A binder for this site on 4-carboxymuconolactone decarboxylase from Saccharopolyspora faced a mixed chemical problem: it had to cover oily, aromatic side chains while accommodating the charges and polar backbone beside them. The structures and binding outcomes described here were all computed, and none was measured.

The target sequence: MTPDRLDNETRHAQGMQVRRQVLGDEHVDRANAKITSFTEGFQDFITGYAWGDLWSGDGVDRQTRSMLTLAILAAVGCEVEFAMHVKAARRNGVPPEHIHEMLMHVAIYAGAPRANSDFAIANTILGEERPD

The starting binder, an 83-residue minibinder: SKMSDDEIAYYVLIRIFADPEMNRLIKDGSPEEIAEFLKKQPGLMKKLSPYLKKHFGNFDINSPEDLKKLAKVFKDRYEVFLI

Here is the predicted structure of the unmutated complex.
Amino acid sequence: MTPDRLDNETRHAQGMQVRRQVLGDEHVDRANAKITSFTEGFQDFITGYAWGDLWSGDGVDRQTRSMLTLAILAAVGCEVEFAMHVKAARRNGVPPEHIHEMLMHVAIYAGAPRANSDFAIANTILGEERPD
Amino acid sequence: SKMSDDEIAYYVLIRIFADPEMNRLIKDGSPEEIAEFLKKQPGLMKKLSPYLKKHFGNFDINSPEDLKKLAKVFKDRYEVFLI
């Protein structure tokens, strides 16, 4: 079966469903509450193409997509989005051990100082889940 | 074949918010610091200009006051730009 090619309205609707499943309703509600005429077109574009196309594909599973996203964000140093995606990955069942393994790859291919910063962010978020 | 001004703007916005300095500034920076970052991106701002004029009227990418207004929008609404 060939991958689906969706029109814009269908892609947007599927994208919103996937976005909520991956990022969580609370995050999406906060973002949606801040939409203005300036941001609406961008949000529709991202919901359709990032969530309704890329994240809706079946070429790899969602945990794999989360791991790819984390590695890219960690390597480039986008710490706010990295933190958001650590939470998303945990929502979607990515074990903390897999996040650790991903960060070891960042240490080798992007450098230990970058990886140490990302470890600190991840450890803070993981500690919030289990306040032992 | 050719991307619309809107599509160009969406890809420019993705690139702006993917910059690690911008990513830090939306959390910890002032609108003044964000405006200074945007000023250092003249190629991206030129590409974004038709979209800014569409939504803000006579927006001037060379105006420090207009860049500060945009920076406030980015800081106040940054959650919309996280993917």
């Amino acid at each position: 079966m060939t991958p689906d090619r969706l029109d814009n309205e269908t892609r947007h609707a599927q994208g919103m469903q996937v976005r909520r499943q991956v990022l969580g309703d609370e995050h999406v509600d906060r973002a949606n509450a801040k939409i203005t005429s300036f941001t609406e077109g961008f949000q529709d574009f991202i919901t359709g193409y990032a969530w309704g196309d890329l994240w809706s594909g079946d070429g790899v599973d969602r945990q794999t997509r989360s791991m790819l996203t984390l590695a890219i964000l960690a390597a480039v140093g986008c710490e706010v989005e990295f933190a958001m995606h650590v939470k998303a990955a945990r929502r979607n069942g990515v074990p903390p051990e897999h996040i650790h393994e991903m960060l070891m790859h960042v240490a080798i291919y992007a450098g230990a100082p970058r990886a140490n910063s990302d470890f600190a962010i991840a450890n803070t978020i993981l500690g919030e889940e289990r306040p032992d | 074949s050719k991307m619309s001004d809107d599509e160009i703007a969406y890809y420019v916005l993705i690139r702006i918010f993917a910059d690690p300095e911008m990513n830090r500034l939306i959390k910890d920076g002032s609108p003044e610091e964000i405006a200074e970052f945007l000023k250092k991106q003249p190629g991206l701002m030129k590409k974004l200009s038709p979209y800014l004029k569409k939504h803000f009227g006579n927006f001037d990418i060379n105006s420090p006051e207009d860049l500060k207004k945009l920076a406030k929008v980015f800081k106040d609404r940054y959650e919309v730009f996280l993917i």

The binder's first helix lay against target Phe42, Phe45 and Ile46, its fourth and fifth surrounded target Phe38, and its second met the stretch from target Gly77 to Glu81. Each round swapped one or two binder residues in the reference, meaning the best design so far.

With alanine 9 changed to glycine, binding was predicted to be impaired, and no reliable pose emerged. Binder Ala9 had no steady target contact, so the cause was probably indirect: glycine tends to loosen helices, and this helix carried several contact residues.

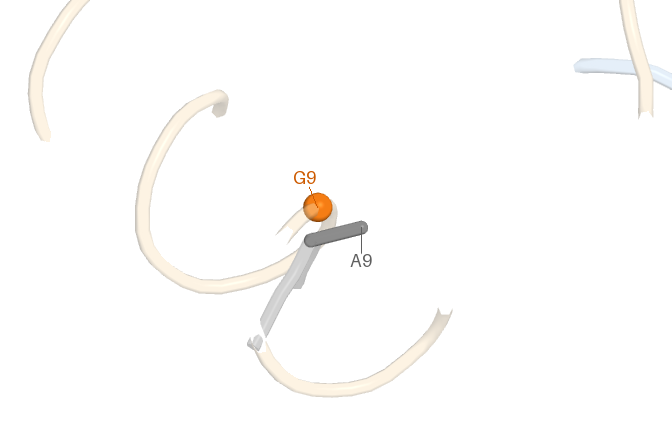
Alanine 9 to glycine, with the old side chain gray and the new orange; target residues, blue in these close-ups, are too distant to appear. Dashes in these pictures mark polar contacts in a single prediction; the discussion ignores those that don't recur across predictions.

The next round tried isoleucine 14 to glutamate with valine 80 to isoleucine, and modelled binding dropped steeply, leaving no trustworthy pose. Binder Ile14 had rested on target Phe42 and Ile46, an unwelcoming place for a charge. Binder Val80 had fitted among target Lys34, Ile35, Thr39 and Gln43, where extra bulk might crowd. Either swap could have been responsible.

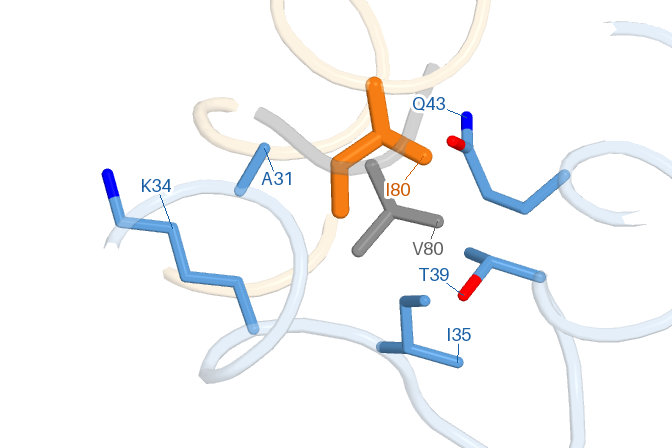
Valine 80 to isoleucine, with target Ala31, Lys34, Ile35, Thr39 and Gln43.

The predicted outcome for asparagine 23 to phenylalanine was a large loss against the reference. Binder Asn23 had touched target Cys78 and hydrogen-bonded to the backbone of target Val80 and Glu81. A phenyl ring cannot make those bonds, which may explain why the complex became uncertain.

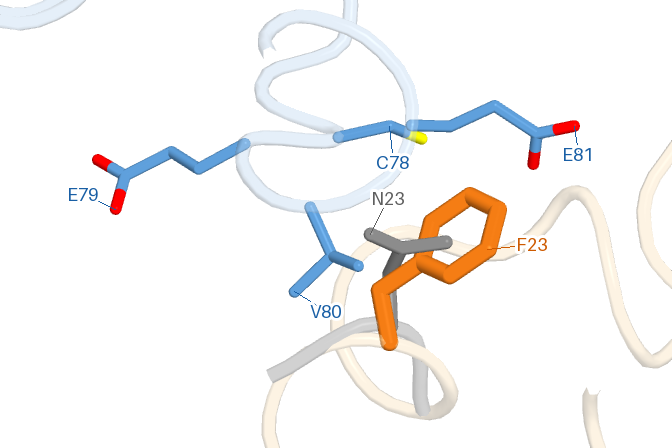
Asparagine 23 to phenylalanine, with target Cys78, Glu79, Val80 and Glu81.

The binder with asparagine 23 changed to glutamine was predicted to outbind the reference. Gln23 kept the Cys78 contact and the backbone bonds, and added a hydrogen bond to the target's Glu81 side chain. One more methylene apparently gave the same amide a better reach. This design became the reference.

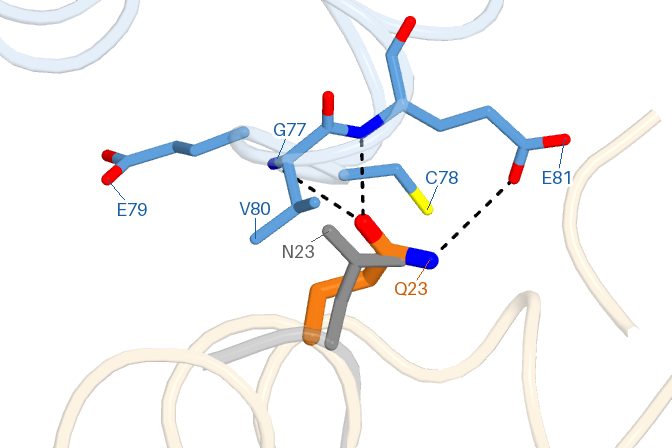
Asparagine 23 to glutamine, with target residues Gly77 through Glu81.

Under glutamate 79 to valine, predicted binding was badly impaired, with no dependable pose. Binder Glu79, in the fifth helix, had lain against target Ala31 and formed a salt bridge with target Lys34. Valine probably lacked both the charge and the length for that job.

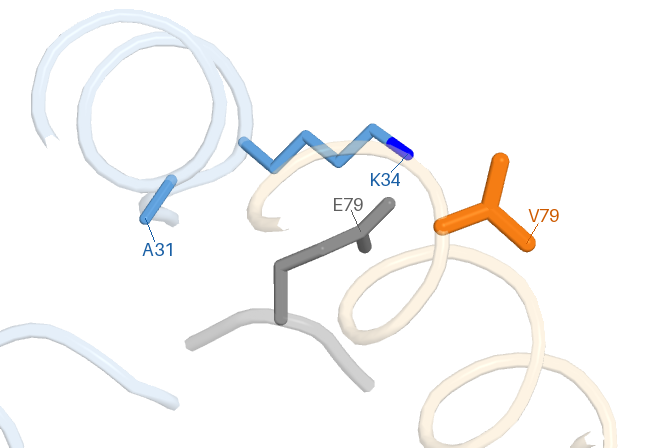
Glutamate 79 to valine, laid onto the earlier design's pose, with target Ala31 and Lys34.

When valine 80 to alanine was tried, binding dropped, according to the model. Binder Ala80 kept a backbone hydrogen bond to target Gln43 and touched Thr39 and Gln43, but no longer reached Lys34 or Ile35. Binder Glu79 also left target Ala31. A lone methyl seemed too small for the space.

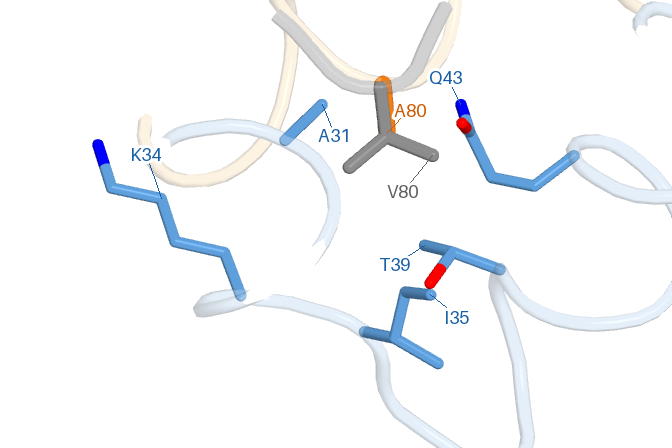
Valine 80 to alanine, with target Ala31, Lys34, Ile35, Thr39 and Gln43.

For glutamine 23 to alanine, the computed outcome was a heavy loss. Binder Ala23 still touched target Cys78, but the hydrogen bonds to target Val80 and Glu81 vanished, as did binder Lys27's contact with that valine. This suggested that the amide had anchored the second helix.

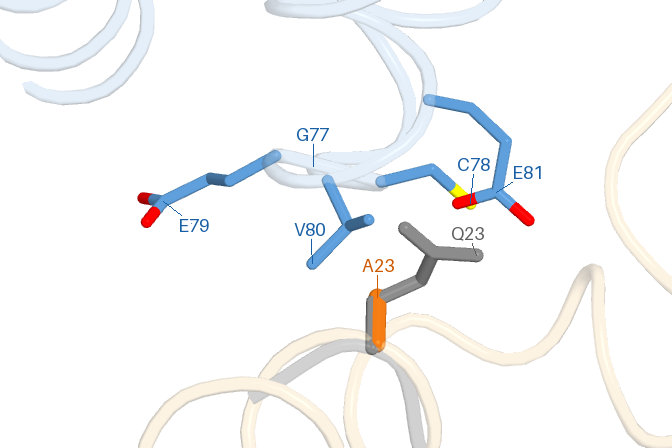
Glutamine 23 to alanine, with target residues Gly77 through Glu81.

The binder combining glutamine 23 to glutamate with isoleucine 83 to leucine was expected to fall far short of the reference, and had no convincing pose. Glutamate put an acid where the amide had bonded to target Glu81, inviting repulsion. Leucine reshaped the binder's last residue, which had nestled against target Ile46 and Trp51. Their effects could not be separated.

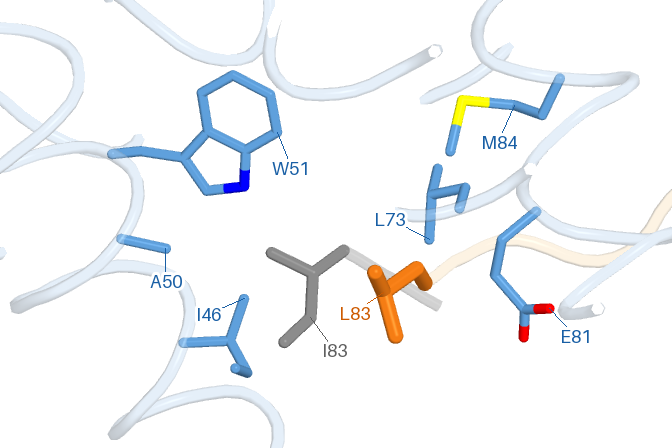
Isoleucine 83 to leucine, with target Ile46, Ala50, Trp51, Leu73, Glu81 and Met84.

With glutamate 79 to aspartate and leucine 82 to alanine, predicted binding was greatly impaired. Binder Asp79 kept the salt bridge to target Lys34 and added one to Arg30, while binder Ala82 retained target Met84 but lost Glu81. Elsewhere, binder Gln23 lost its bond to the target's Glu81 side chain, and binder Tyr78 replaced Lys27 against target Val80. The extra ion pair evidently did not compensate, though neither swap could be singled out.

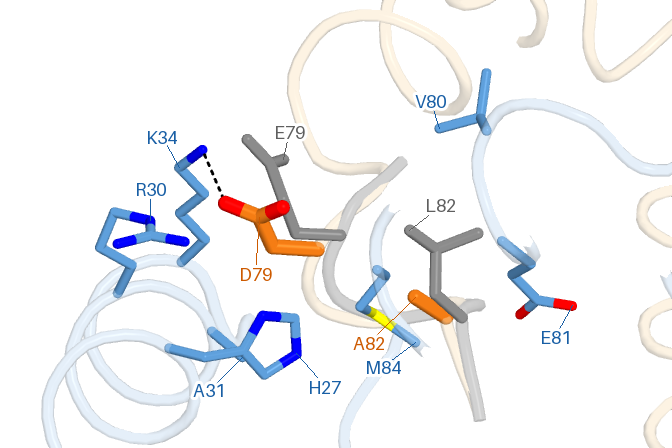
Glutamate 79 to aspartate and leucine 82 to alanine, with target His27, Arg30, Ala31, Lys34, Val80, Glu81 and Met84.

Another round tried phenylalanine 81 to leucine, and modelled binding fell sharply. Binder Phe81 had sat against target Phe38, Thr39 and Phe42, whereas the leucine variant found no secure pose. Oiliness alone appeared insufficient, perhaps because the flat ring matched its aromatic neighbors.

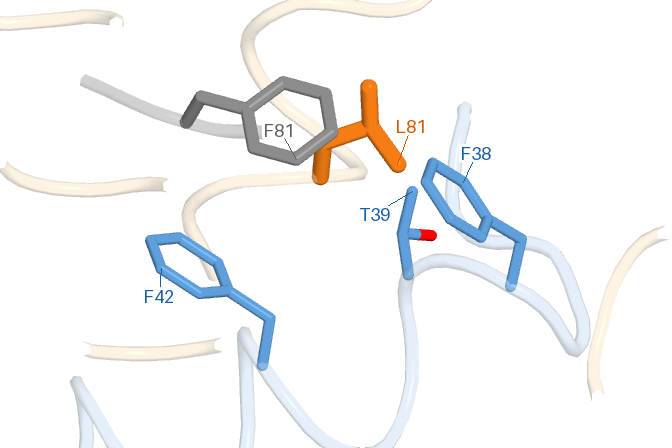
Phenylalanine 81 to leucine, laid onto the earlier design's pose, with target Phe38, Thr39 and Phe42.

The predicted result of alanine 18 to leucine with phenylalanine 81 to tryptophan was a large loss, again without a credible pose. Binder Ala18 had only grazed target Cys78. Tryptophan kept position 81 aromatic but enlarged it, so crowding at either position was plausible.

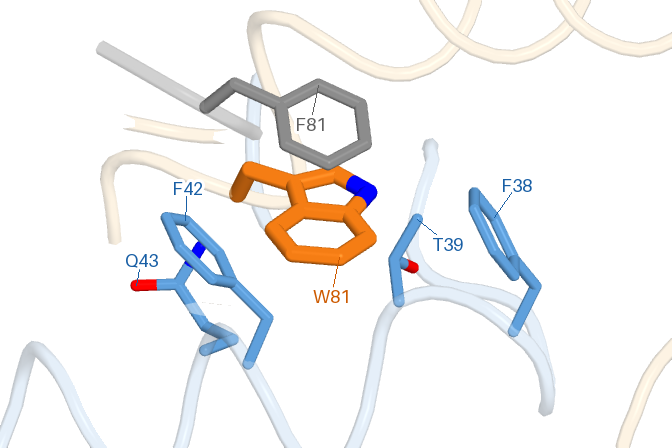
Phenylalanine 81 to tryptophan, laid onto the earlier design's pose, with target Phe38, Thr39, Phe42 and Gln43.

The binder carrying glutamine 23 to leucine and leucine 82 to aspartate was predicted to underperform the reference badly, and could not be placed reliably. Leucine removed the hydrogen-bonding amide, while aspartate brought negative charge to a position that had touched target Glu81 and Met84. Both may have contributed.

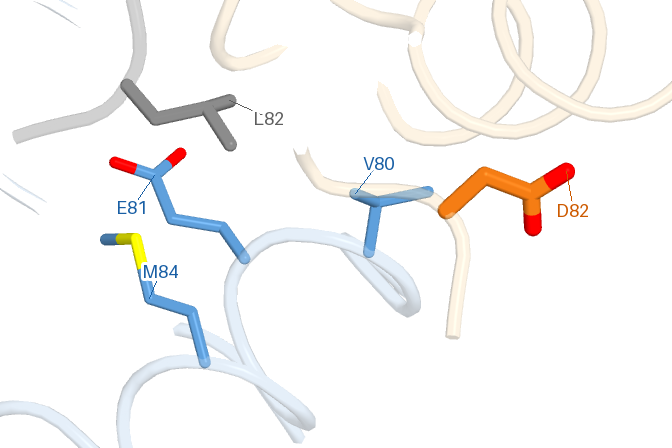
Leucine 82 to aspartate, laid onto the earlier design's pose, with target Val80, Glu81 and Met84.

Under leucine 70 to methionine, computed binding was severely impaired and the pose became doubtful. Binder Leu70 had helped enclose target Phe38. Methionine is also hydrophobic, though more flexible, and the contacts did not explain so large an effect.

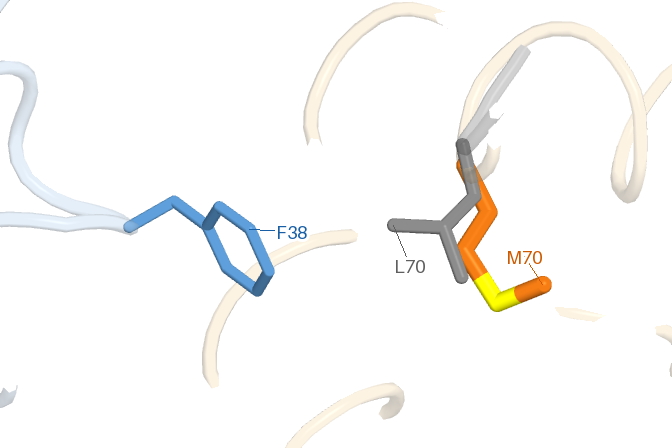
Leucine 70 to methionine, laid onto the earlier design's pose, with target Phe38.

When proline 31 to valine was tried with arginine 77 to asparagine, modelled binding rose. Binder position 31, in the third helix, had no steady target contact before or after. Binder Arg77 had bonded to the backbone of target Lys34 and touched Lys34 and Thr36, whereas Asn77 merely brushed Lys34. Binder Tyr78 gained a contact with target Val80. These contacts did not clearly explain the gain, although removing a positive charge near the lysine might have helped. Neither swap was tested alone, and both entered the new reference.

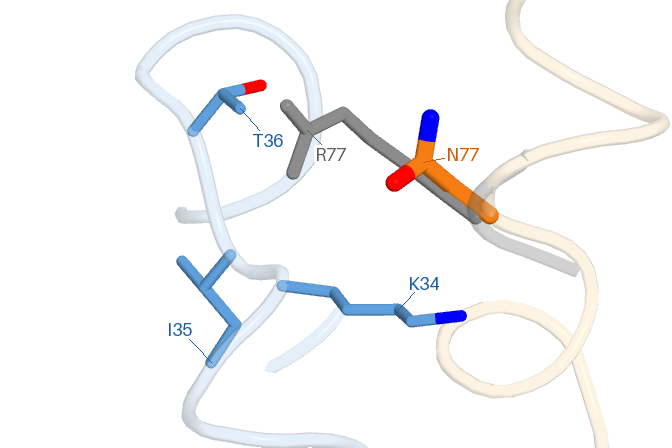
Arginine 77 to asparagine, with target Lys34, Ile35 and Thr36.

For isoleucine 14 to alanine with glutamine 23 to arginine, the predicted outcome was a steep loss, with no clear pose. Alanine shrank the binder's cover over target Phe42 and Ile46. Arginine could in principle pair with target Glu81, but may have been too long for the amide's place. The cause remained ambiguous.

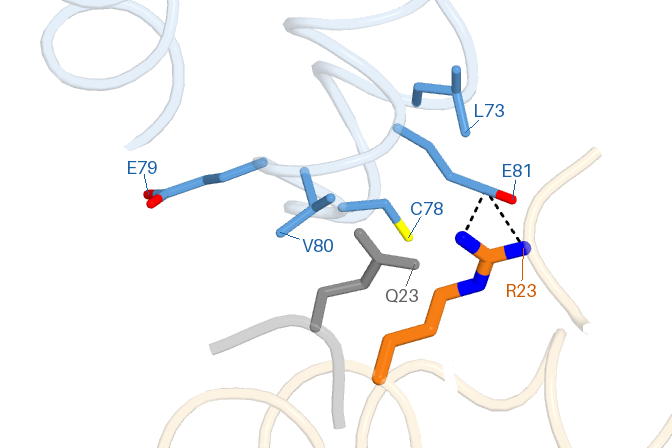
Glutamine 23 to arginine, with target Leu73, Cys78, Glu79, Val80 and Glu81.

The binder with valine 73 changed to tyrosine was predicted to roughly match the reference. Tyr73 kept the contact with target Phe38, reached Thr39 and hydrogen-bonded to Thr36. Binder Leu13 gained target Phe38, and binder Lys27 formed a salt bridge with target Glu79. However, binder Leu70 lost Phe38, and binder Ile26 and Lys27 lost target Val80. The changes seemed to cancel, and the reference stayed.

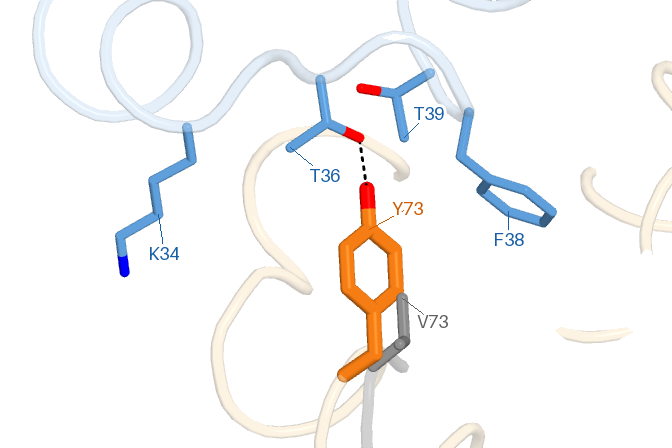
Valine 73 to tyrosine, with target Lys34, Thr36, Phe38 and Thr39.

The best design overall carried asparagine 23 to glutamine, proline 31 to valine and arginine 77 to asparagine. It had a confidently modelled interface and was predicted to bind far better than the start.

Its sequence: SKMSDDEIAYYVLIRIFADPEMQRLIKDGSVEEIAEFLKKQPGLMKKLSPYLKKHFGNFDINSPEDLKKLAKVFKDNYEVFLI

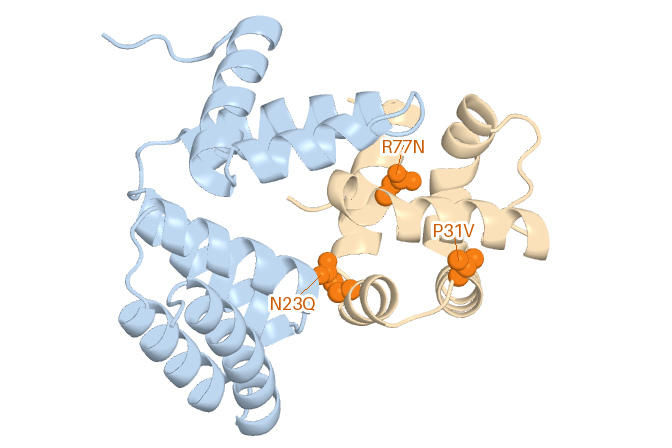
The whole final complex, with the target pale blue, the binder pale orange and the side chains that differ from the start as orange spheres.

Taken together, the predictions favored close-fitting, largely hydrophobic cover for the target's aromatic patch. Binder Tyr10, Tyr11, Leu13 and Ile14 covered the region of target Phe42 and Phe45. Binder Tyr51, Leu52, His55, Phe56, Leu70, Val73, Phe74 and Phe81 enclosed target Phe38. Leucine was preferred at binder position 70, valine at 80 and phenylalanine at 81, while 73 tolerated tyrosine. The binder's Leu82 and Ile83 lay against target Met84 and Trp51, respectively, though neither was varied alone.

At the polar edges, the predictions favored a neutral amide at binder position 23, preferably glutamine, to bond with target Val80 and Glu81, and a glutamate at binder position 79 facing target Lys34. They argued against giving up that amide or that charge, shrinking binder Val80 or Phe81, and placing glycine at position 9. Added contacts alone did not reliably improve predicted binding when established ones were lost along the way.